# A nanobody against ribosomal protein uL23

The starting design is a nanobody that lies across strands, loops and a helix of bacterial uL23, a protein of the large ribosomal subunit. Every structure described here, and every gain, loss or tie, is a computed estimate rather than a measurement.

Target sequence: MRGTLVLLRPVITERSMTETGSGRYTFEVIKDATKQEIAAAVAEAFKVDVVDVNTMTVRGKERRLGRRIGRRPDWKKAIVTIAEGQKIERYFVEGV

Starting nanobody: QVQLVESGGGLVQPGGSLRLSCAASRSLSDFNFVGWYRQAPGKERESVASHLFDSVITYADSVKGRFTISRDNAKNTVYLQMNSLKPEDTAVYYCTTWEKRTREQSWGQGTQVTVSS

Here is the predicted structure of the unmutated complex.
Amino acid sequence: MRGTLVLLRPVITERSMTETGSGRYTFEVIKDATKQEIAAAVAEAFKVDVVDVNTMTVRGKERRLGRRIGRRPDWKKAIVTIAEGQKIERYFVEGV
Amino acid sequence: QVQLVESGGGLVQPGGSLRLSCAASRSLSDFNFVGWYRQAPGKERESVASHLFDSVITYADSVKGRFTISRDNAKNTVYLQMNSLKPEDTAVYYCTTWEKRTREQSWGQGTQVTVSS
């Protein structure tokens, strides 16, 4: 059972926030999530109609680990497009 | 540019059934998303049923178990089978599609469904 567990976190940047005006919302998702799983999860979590999903693998950034150079794990990003006239109001969650 | 033509609406008694059709002017394989929305007088348009990526089917809670979305790719037609109709289902029903390549959502002109004694 995967359900909404495929959605790890929203990806909040100046660009991703700008794209919400065009109905596009960006999430980090588990590595093996399919477009179908992501769409179902977003639709269920936010009660919106998903009309498209685009996924991509983001290469982990190089980082220094003491005296050695390492690299963060790759992660999967999904850009989810929702139906015209809808919005995800809790995309940017304030507080905790 | 796609044209969508809904048909199959009409007047039906509570508990009755109707099947709506939406004929598209192009292959349904051009669309990632096909769906049915409805708008009752004085209310906002709401999603009823949708079919995404030819595999993910979603229904509004108010119609689950009563309505079924389906498609016939050979006829470029999307269907909404509506069973156990209630007066609350009275609305204009709209077919809609989303095409990834053009990033366009398209709408039909709507077909009236009236459920009344």

Residues are numbered sequentially along each chain, not by an antibody scheme. The binder's Phe33 (CDR1), Leu52 (CDR2) and Trp98 (CDR3) gather around the target's Val51, while binder Phe53 and Val56 reach the helix bearing target Gln36. From the framework, Tyr37 and Ser47 hydrogen-bond to target Asp49, Tyr37 also to target Gln86, and Trp107 to target Glu84.

Each mutant carries one replacement in the binder and is compared with the incumbent, the best design up to that point.

## CDR2 between helix and strand

The first replacement is F53E. Binder Phe53 rests against Lys35 and Gln36 of the target's helix and Asp52 and Val53 of its neighboring strand. Predicted binding is weaker. Glu53 makes no lasting contact with the target, and gains elsewhere, including a salt bridge from binder Lys100 to target Asp52, do not compensate. A carboxylate probably cannot replace the ring's broad packing surface.

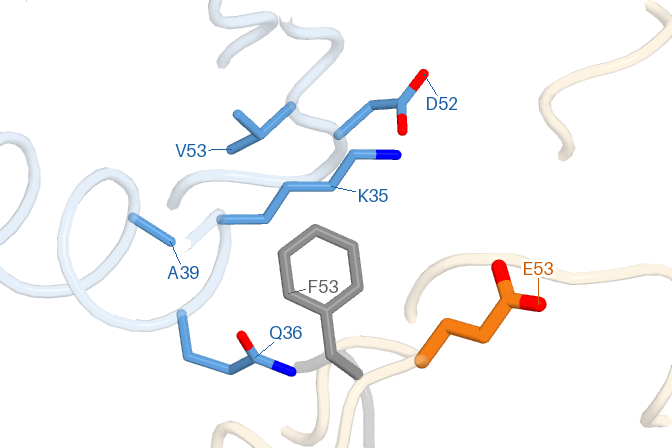
F53E beside target Lys35, Gln36, Asp52 and Val53, with the old side chain gray, the new one orange and target residues blue. In every panel, a dashed line is a polar contact in that particular model; the text counts only contacts that most of the models share.

F53H puts a different ring in place of the phenylalanine that spans this helix and strand. The mutant ranks lower. His53 only grazes target Asp52 and Val53 and no longer packs against the helix, which suggests that imidazole is too small or too polar to bridge the gap.

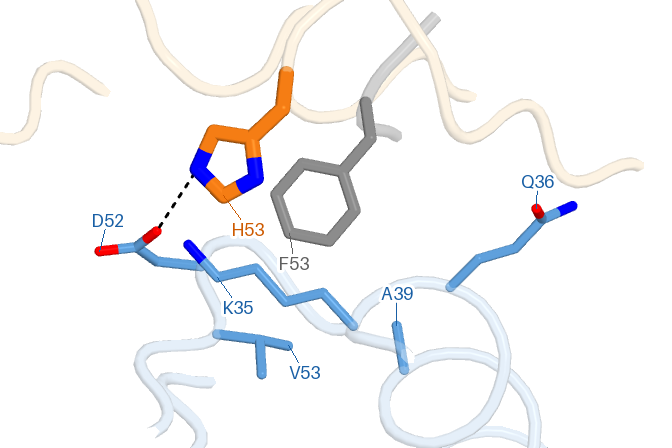
F53H with target Lys35, Gln36, Asp52 and Val53.

Next door, binder Leu52 lies against the target's Val50 and Val51, and L52W exchanges it for tryptophan. Predicted binding is much weaker. The mutant has no reliable placement on the target, so its contacts cannot be read. The site may fit leucine too closely to accept an indole.

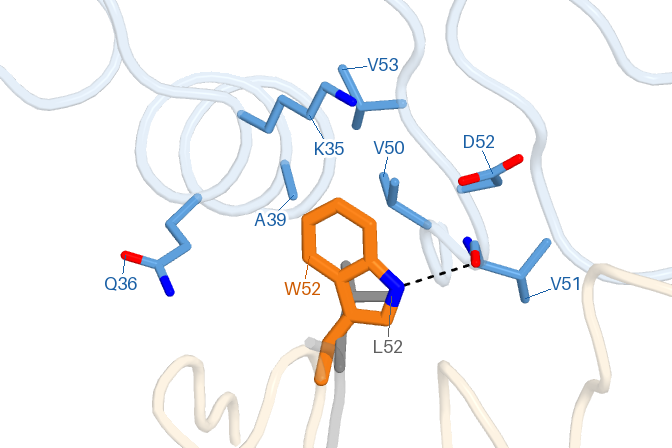
L52W among target Ala39, Val50, Val51 and Asp52.

## CDR3 and CDR1 along the strands and loops

W98L alters the CDR3 tryptophan that covers target Val51 and Thr81. This mutant ranks far lower, and its position on the target becomes uncertain. Leucine is also hydrophobic, so the likely loss is the broad, flat surface that lets tryptophan span both residues.

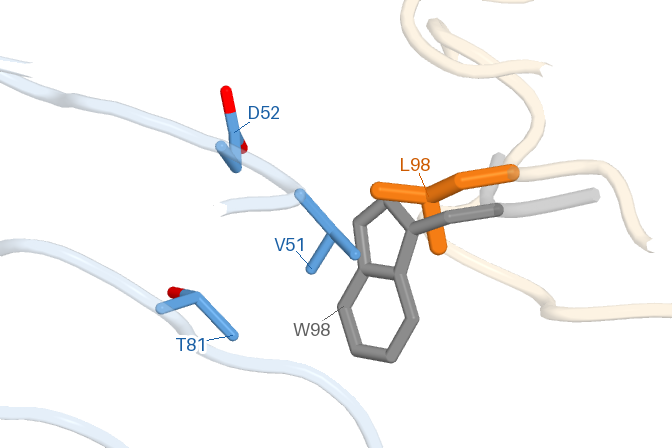
W98L near target Val51, Asp52 and Thr81.

Binder Arg103 sits close to target Arg24, another positive charge, and R103V substitutes valine. Predicted binding is much weaker, with no trustworthy model of the complex. Removing a like charge evidently does not guarantee a gain. A short, branched, nonpolar side chain may suit this polar spot poorly or disturb the CDR3 loop.

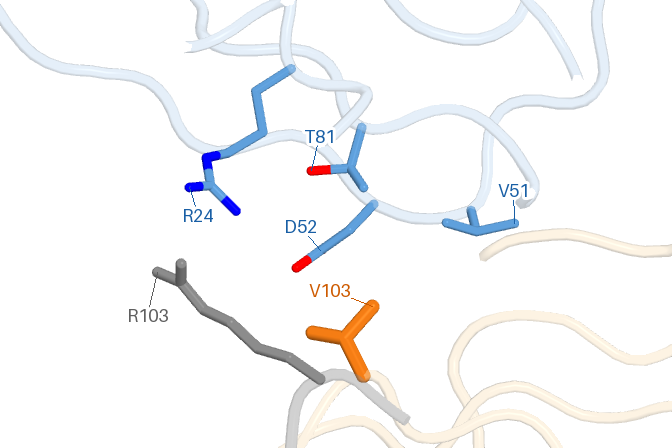
R103V with target Arg24, Val51, Asp52 and Thr81.

In CDR1, F33L replaces the ring that lies over target Asp49, Val50 and Val51. The mutant ranks lower and settles into no dependable binding arrangement. Hydrophobicity alone seems insufficient here, perhaps because a flat ring fits this stretch better than an aliphatic chain.

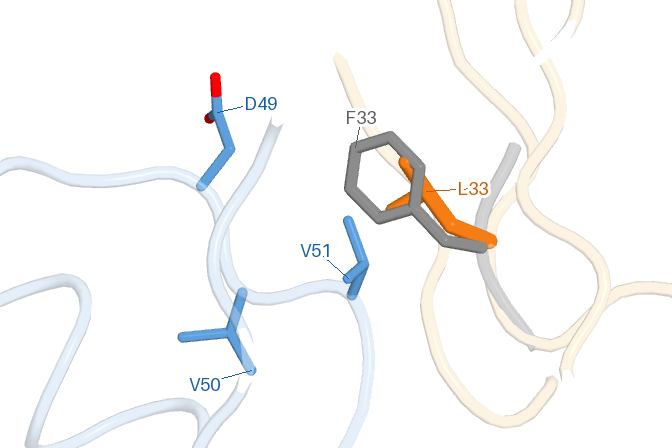
F33L beside target Asp49, Val50 and Val51.

Q105I changes a CDR3 glutamine that hydrogen-bonds to the backbone of target Glu84. Predicted binding is far weaker, and the nanobody cannot be placed with confidence. Isoleucine's side chain cannot form that bond, which may help to anchor this edge of the interface.

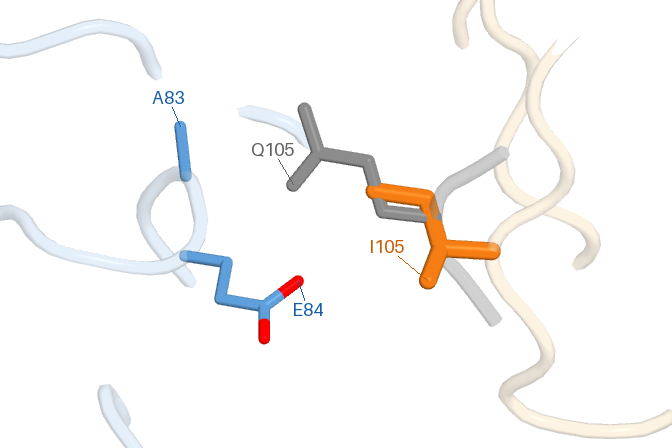
Q105I next to target Ala83 and Glu84.

Binder Asn32, in CDR1, hydrogen-bonds to target Asp52. N32D keeps its shape but adds a negative charge. Predicted binding is stronger, and the mutant becomes the incumbent. Asp32 now lies near the like-charged target Asp52, while binder Val56 gains packing against target Ala40. The local contacts do not explain the gain, since they would suggest repulsion, although a small shift in how the nanobody sits may contribute.

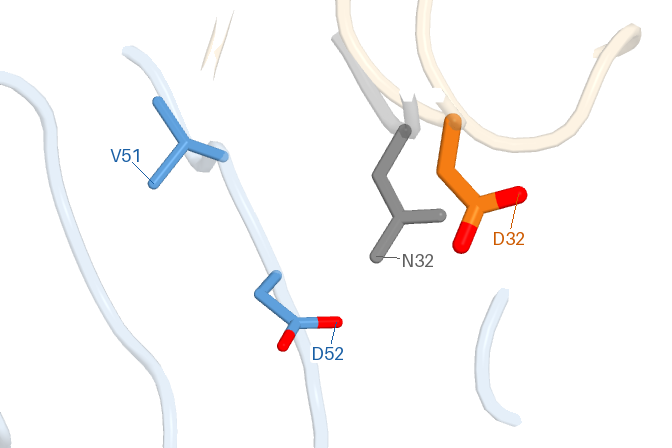
N32D alongside target Val51 and Asp52.

## The valine patch and the adjoining helix

With N32D in place, L52R substitutes arginine for the leucine against target Val50 and Val51. The mutant ranks far below the incumbent and yields no credible docking position. A long, charged side chain is probably hard to accommodate against these nonpolar residues.

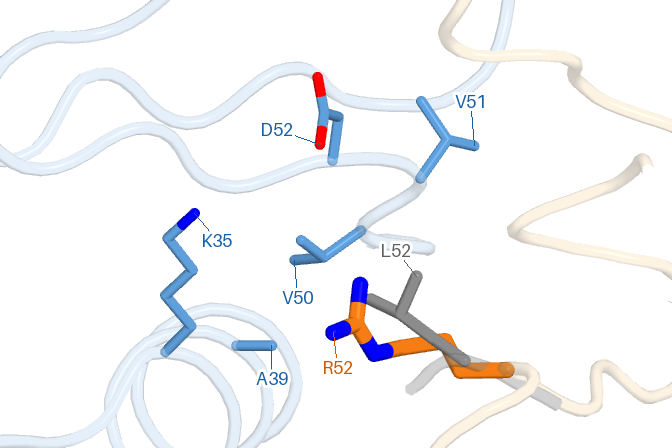
L52R with target Lys35, Ala39, Val50, Val51 and Asp52.

S55R lengthens a CDR2 serine that only brushes target Gln36. Predicted binding is essentially unchanged, so the serine stays. Arg55 does pack against the glutamine, but a peripheral contact like this may be worth little once the cost of ordering a flexible side chain is paid.

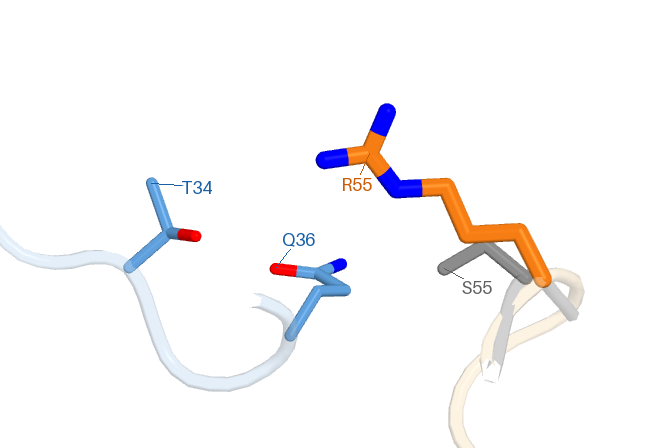
S55R near target Thr34 and Gln36.

F33Y adds a hydroxyl to the CDR1 ring, which in the incumbent touches target Val50 and Val51. The mutant ranks higher and takes over as incumbent, carrying both N32D and F33Y. Tyr33 packs against target Asp49 and Val51 and hydrogen-bonds to Asp49. The likely advantage is that the ring still covers nonpolar surface while the hydroxyl finds a carboxylate partner.

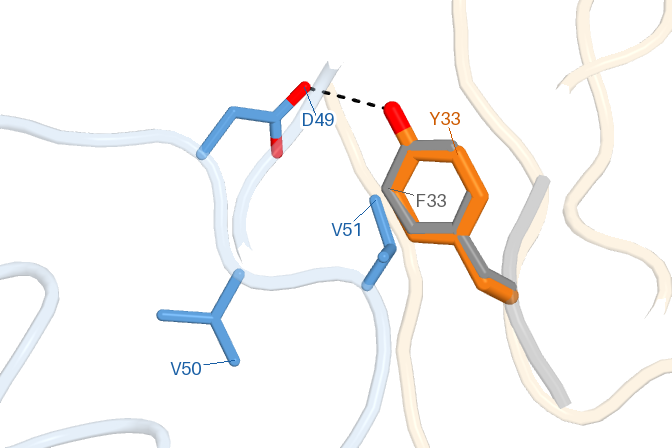
F33Y against target Asp49, Val50 and Val51.

F53Y makes the same chemical change in CDR2, where the phenylalanine now contacts target Lys35, Gln36, Ala39, Asp52 and Val53. The mutant ranks about level, and Phe53 is retained. Tyr53 keeps the packing against Lys35, Gln36 and Val53, loses Ala39, and hydrogen-bonds to Asp52 and the Val53 backbone. These bonds may merely offset the lost packing and the cost of stripping water from the hydroxyl. Taken with the glutamate and histidine mutants, this points to the six-membered ring as the important feature.

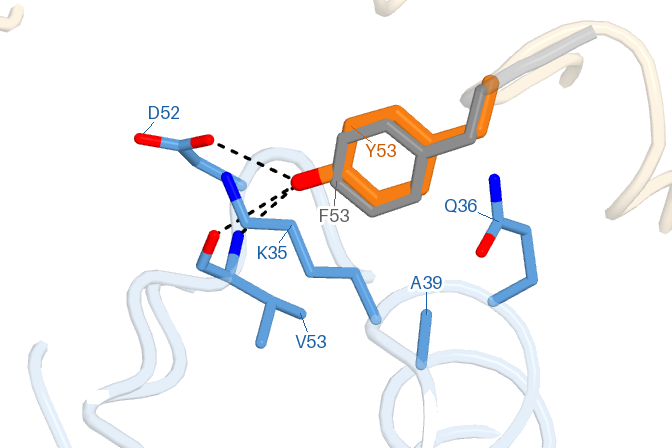
F53Y with target Lys35, Gln36, Ala39, Asp52 and Val53.

Y33M puts methionine in place of the tyrosine that bonds to target Asp49 and packs against it and Val51. Predicted binding is much weaker, and no well-defined complex emerges. Methionine offers neither ring nor hydroxyl, and the result agrees with F33L in suggesting that this position needs an aromatic residue.

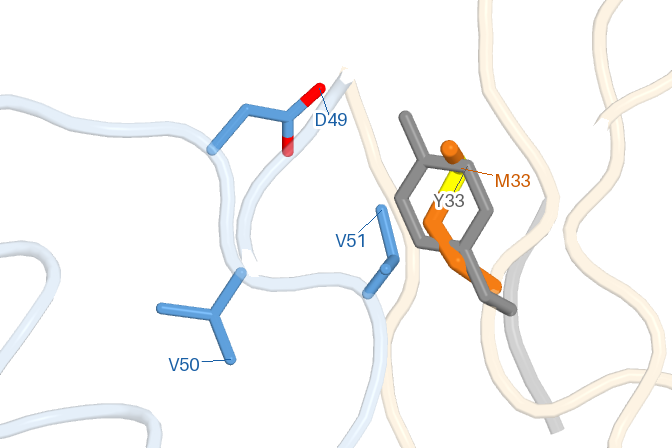
Y33M, laid onto the earlier design's pose, with target Asp49, Val50 and Val51.

L52N exchanges the leucine on target Val50 and Val51 for a polar residue of similar size. It ranks far lower. Asn52 hydrogen-bonds to the backbone of Val50 but gives up the packing against the valines. Nearby, binder Trp98 gains contact with target Asp52 as binder Phe53 loses it. Together, the tryptophan, arginine and asparagine mutants imply that the site needs both moderate size and nonpolar character.

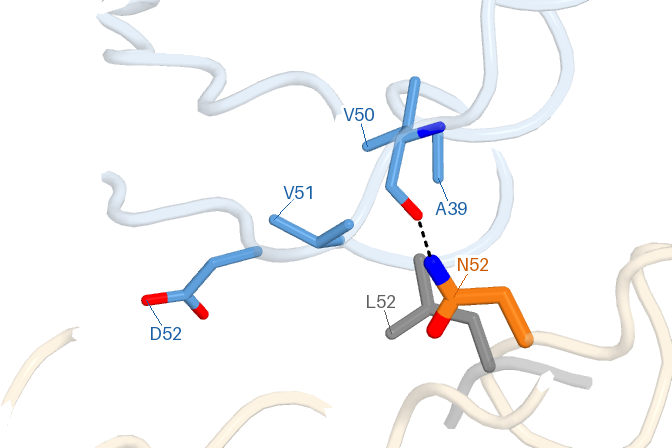
L52N beside target Ala39, Val50, Val51 and Asp52.

## The CDR3 side of the interface

W98M replaces the tryptophan over target Val51 and Thr81 with methionine. Predicted binding is far weaker. Met98 touches Val51 but not Thr81, and binder Tyr37 loses its hydrogen bonds to target Asp49 and Gln86. Binder Arg45 gains a salt bridge to target Glu84, and binder Asp32 is no longer close to target Asp52, but neither change makes up the loss. The indole probably helps to set the seating of the whole nanobody.

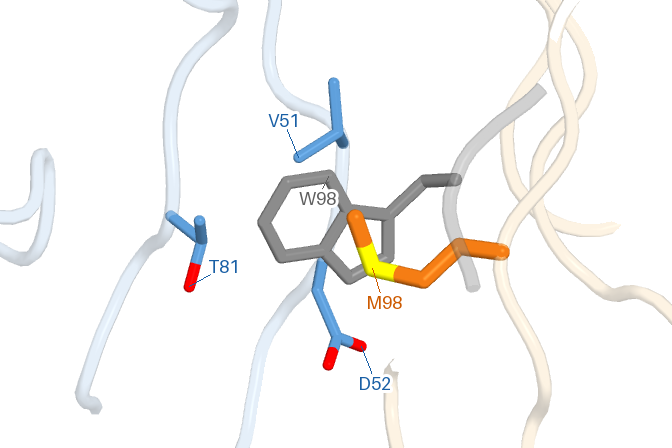
W98M with target Val51, Asp52 and Thr81.

R103Q substitutes glutamine for the arginine near target Arg24. The mutant ranks about the same as the incumbent, which keeps Arg103. Gln103 hydrogen-bonds to Arg24, turning a like-charge pairing into a compatible one without clear benefit. Since glutamine is tolerated and valine is not, length or polarity seems to matter more here than charge.

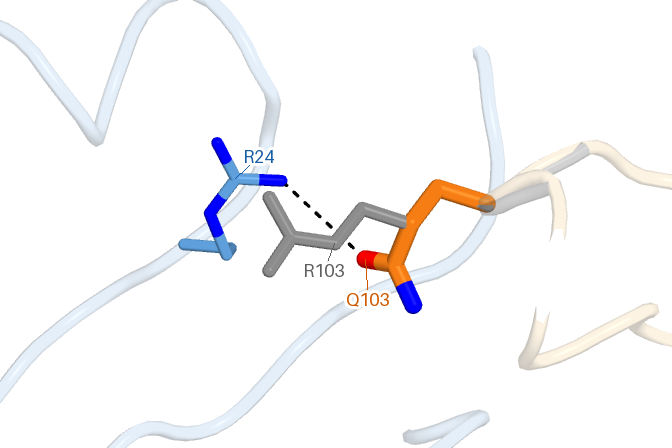
R103Q beside target Arg24.

## The resulting design

The best design carries N32D and F33Y. It ranks far above the starting nanobody, although confidence in its modelled interface is only moderate.

Final nanobody: QVQLVESGGGLVQPGGSLRLSCAASRSLSDFDYVGWYRQAPGKERESVASHLFDSVITYADSVKGRFTISRDNAKNTVYLQMNSLKPEDTAVYYCTTWEKRTREQSWGQGTQVTVSS

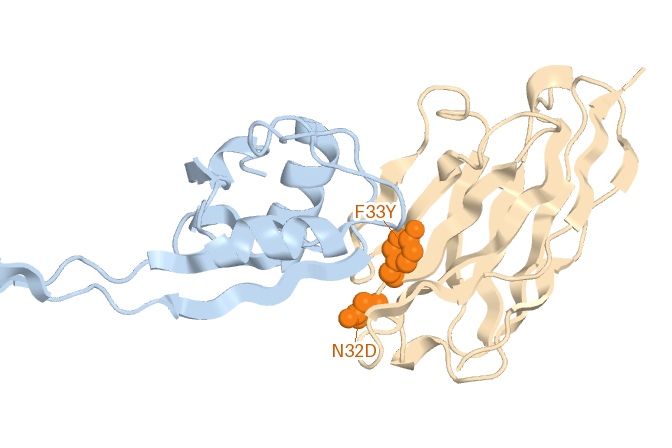
The whole final complex, with the target pale blue, the binder pale orange and the side chains that differ from the start as orange spheres.

## What the target wants from a binder

The predictions favor close nonpolar packing around the target's Val50 and Val51. This comes from leucine at binder position 52, tryptophan at 98 reaching across to target Thr81, and an aromatic ring at 33, preferably a tyrosine that bonds to target Asp49. At binder position 53, phenylalanine or tyrosine bridges the target's helix and strand.

Around this core, the predictions favor a glutamine at binder position 105 to meet the backbone of target Glu84, and a long polar residue, arginine or glutamine, at 103. Aspartate is preferred to asparagine at 32, for reasons the contacts leave unclear, and position 55 accepts serine or arginine. Framework Tyr37 and Trp107 keep their hydrogen bonds in the final model, but their contributions are untested.

The computed results argue against aliphatic replacements for the rings at 33 and 98, glutamate or histidine at 53, bulky or polar residues at 52, and branched nonpolar residues at 103 and 105. They also show that a new hydrogen bond need not strengthen predicted binding, particularly when it comes at the expense of packing against the target's valines.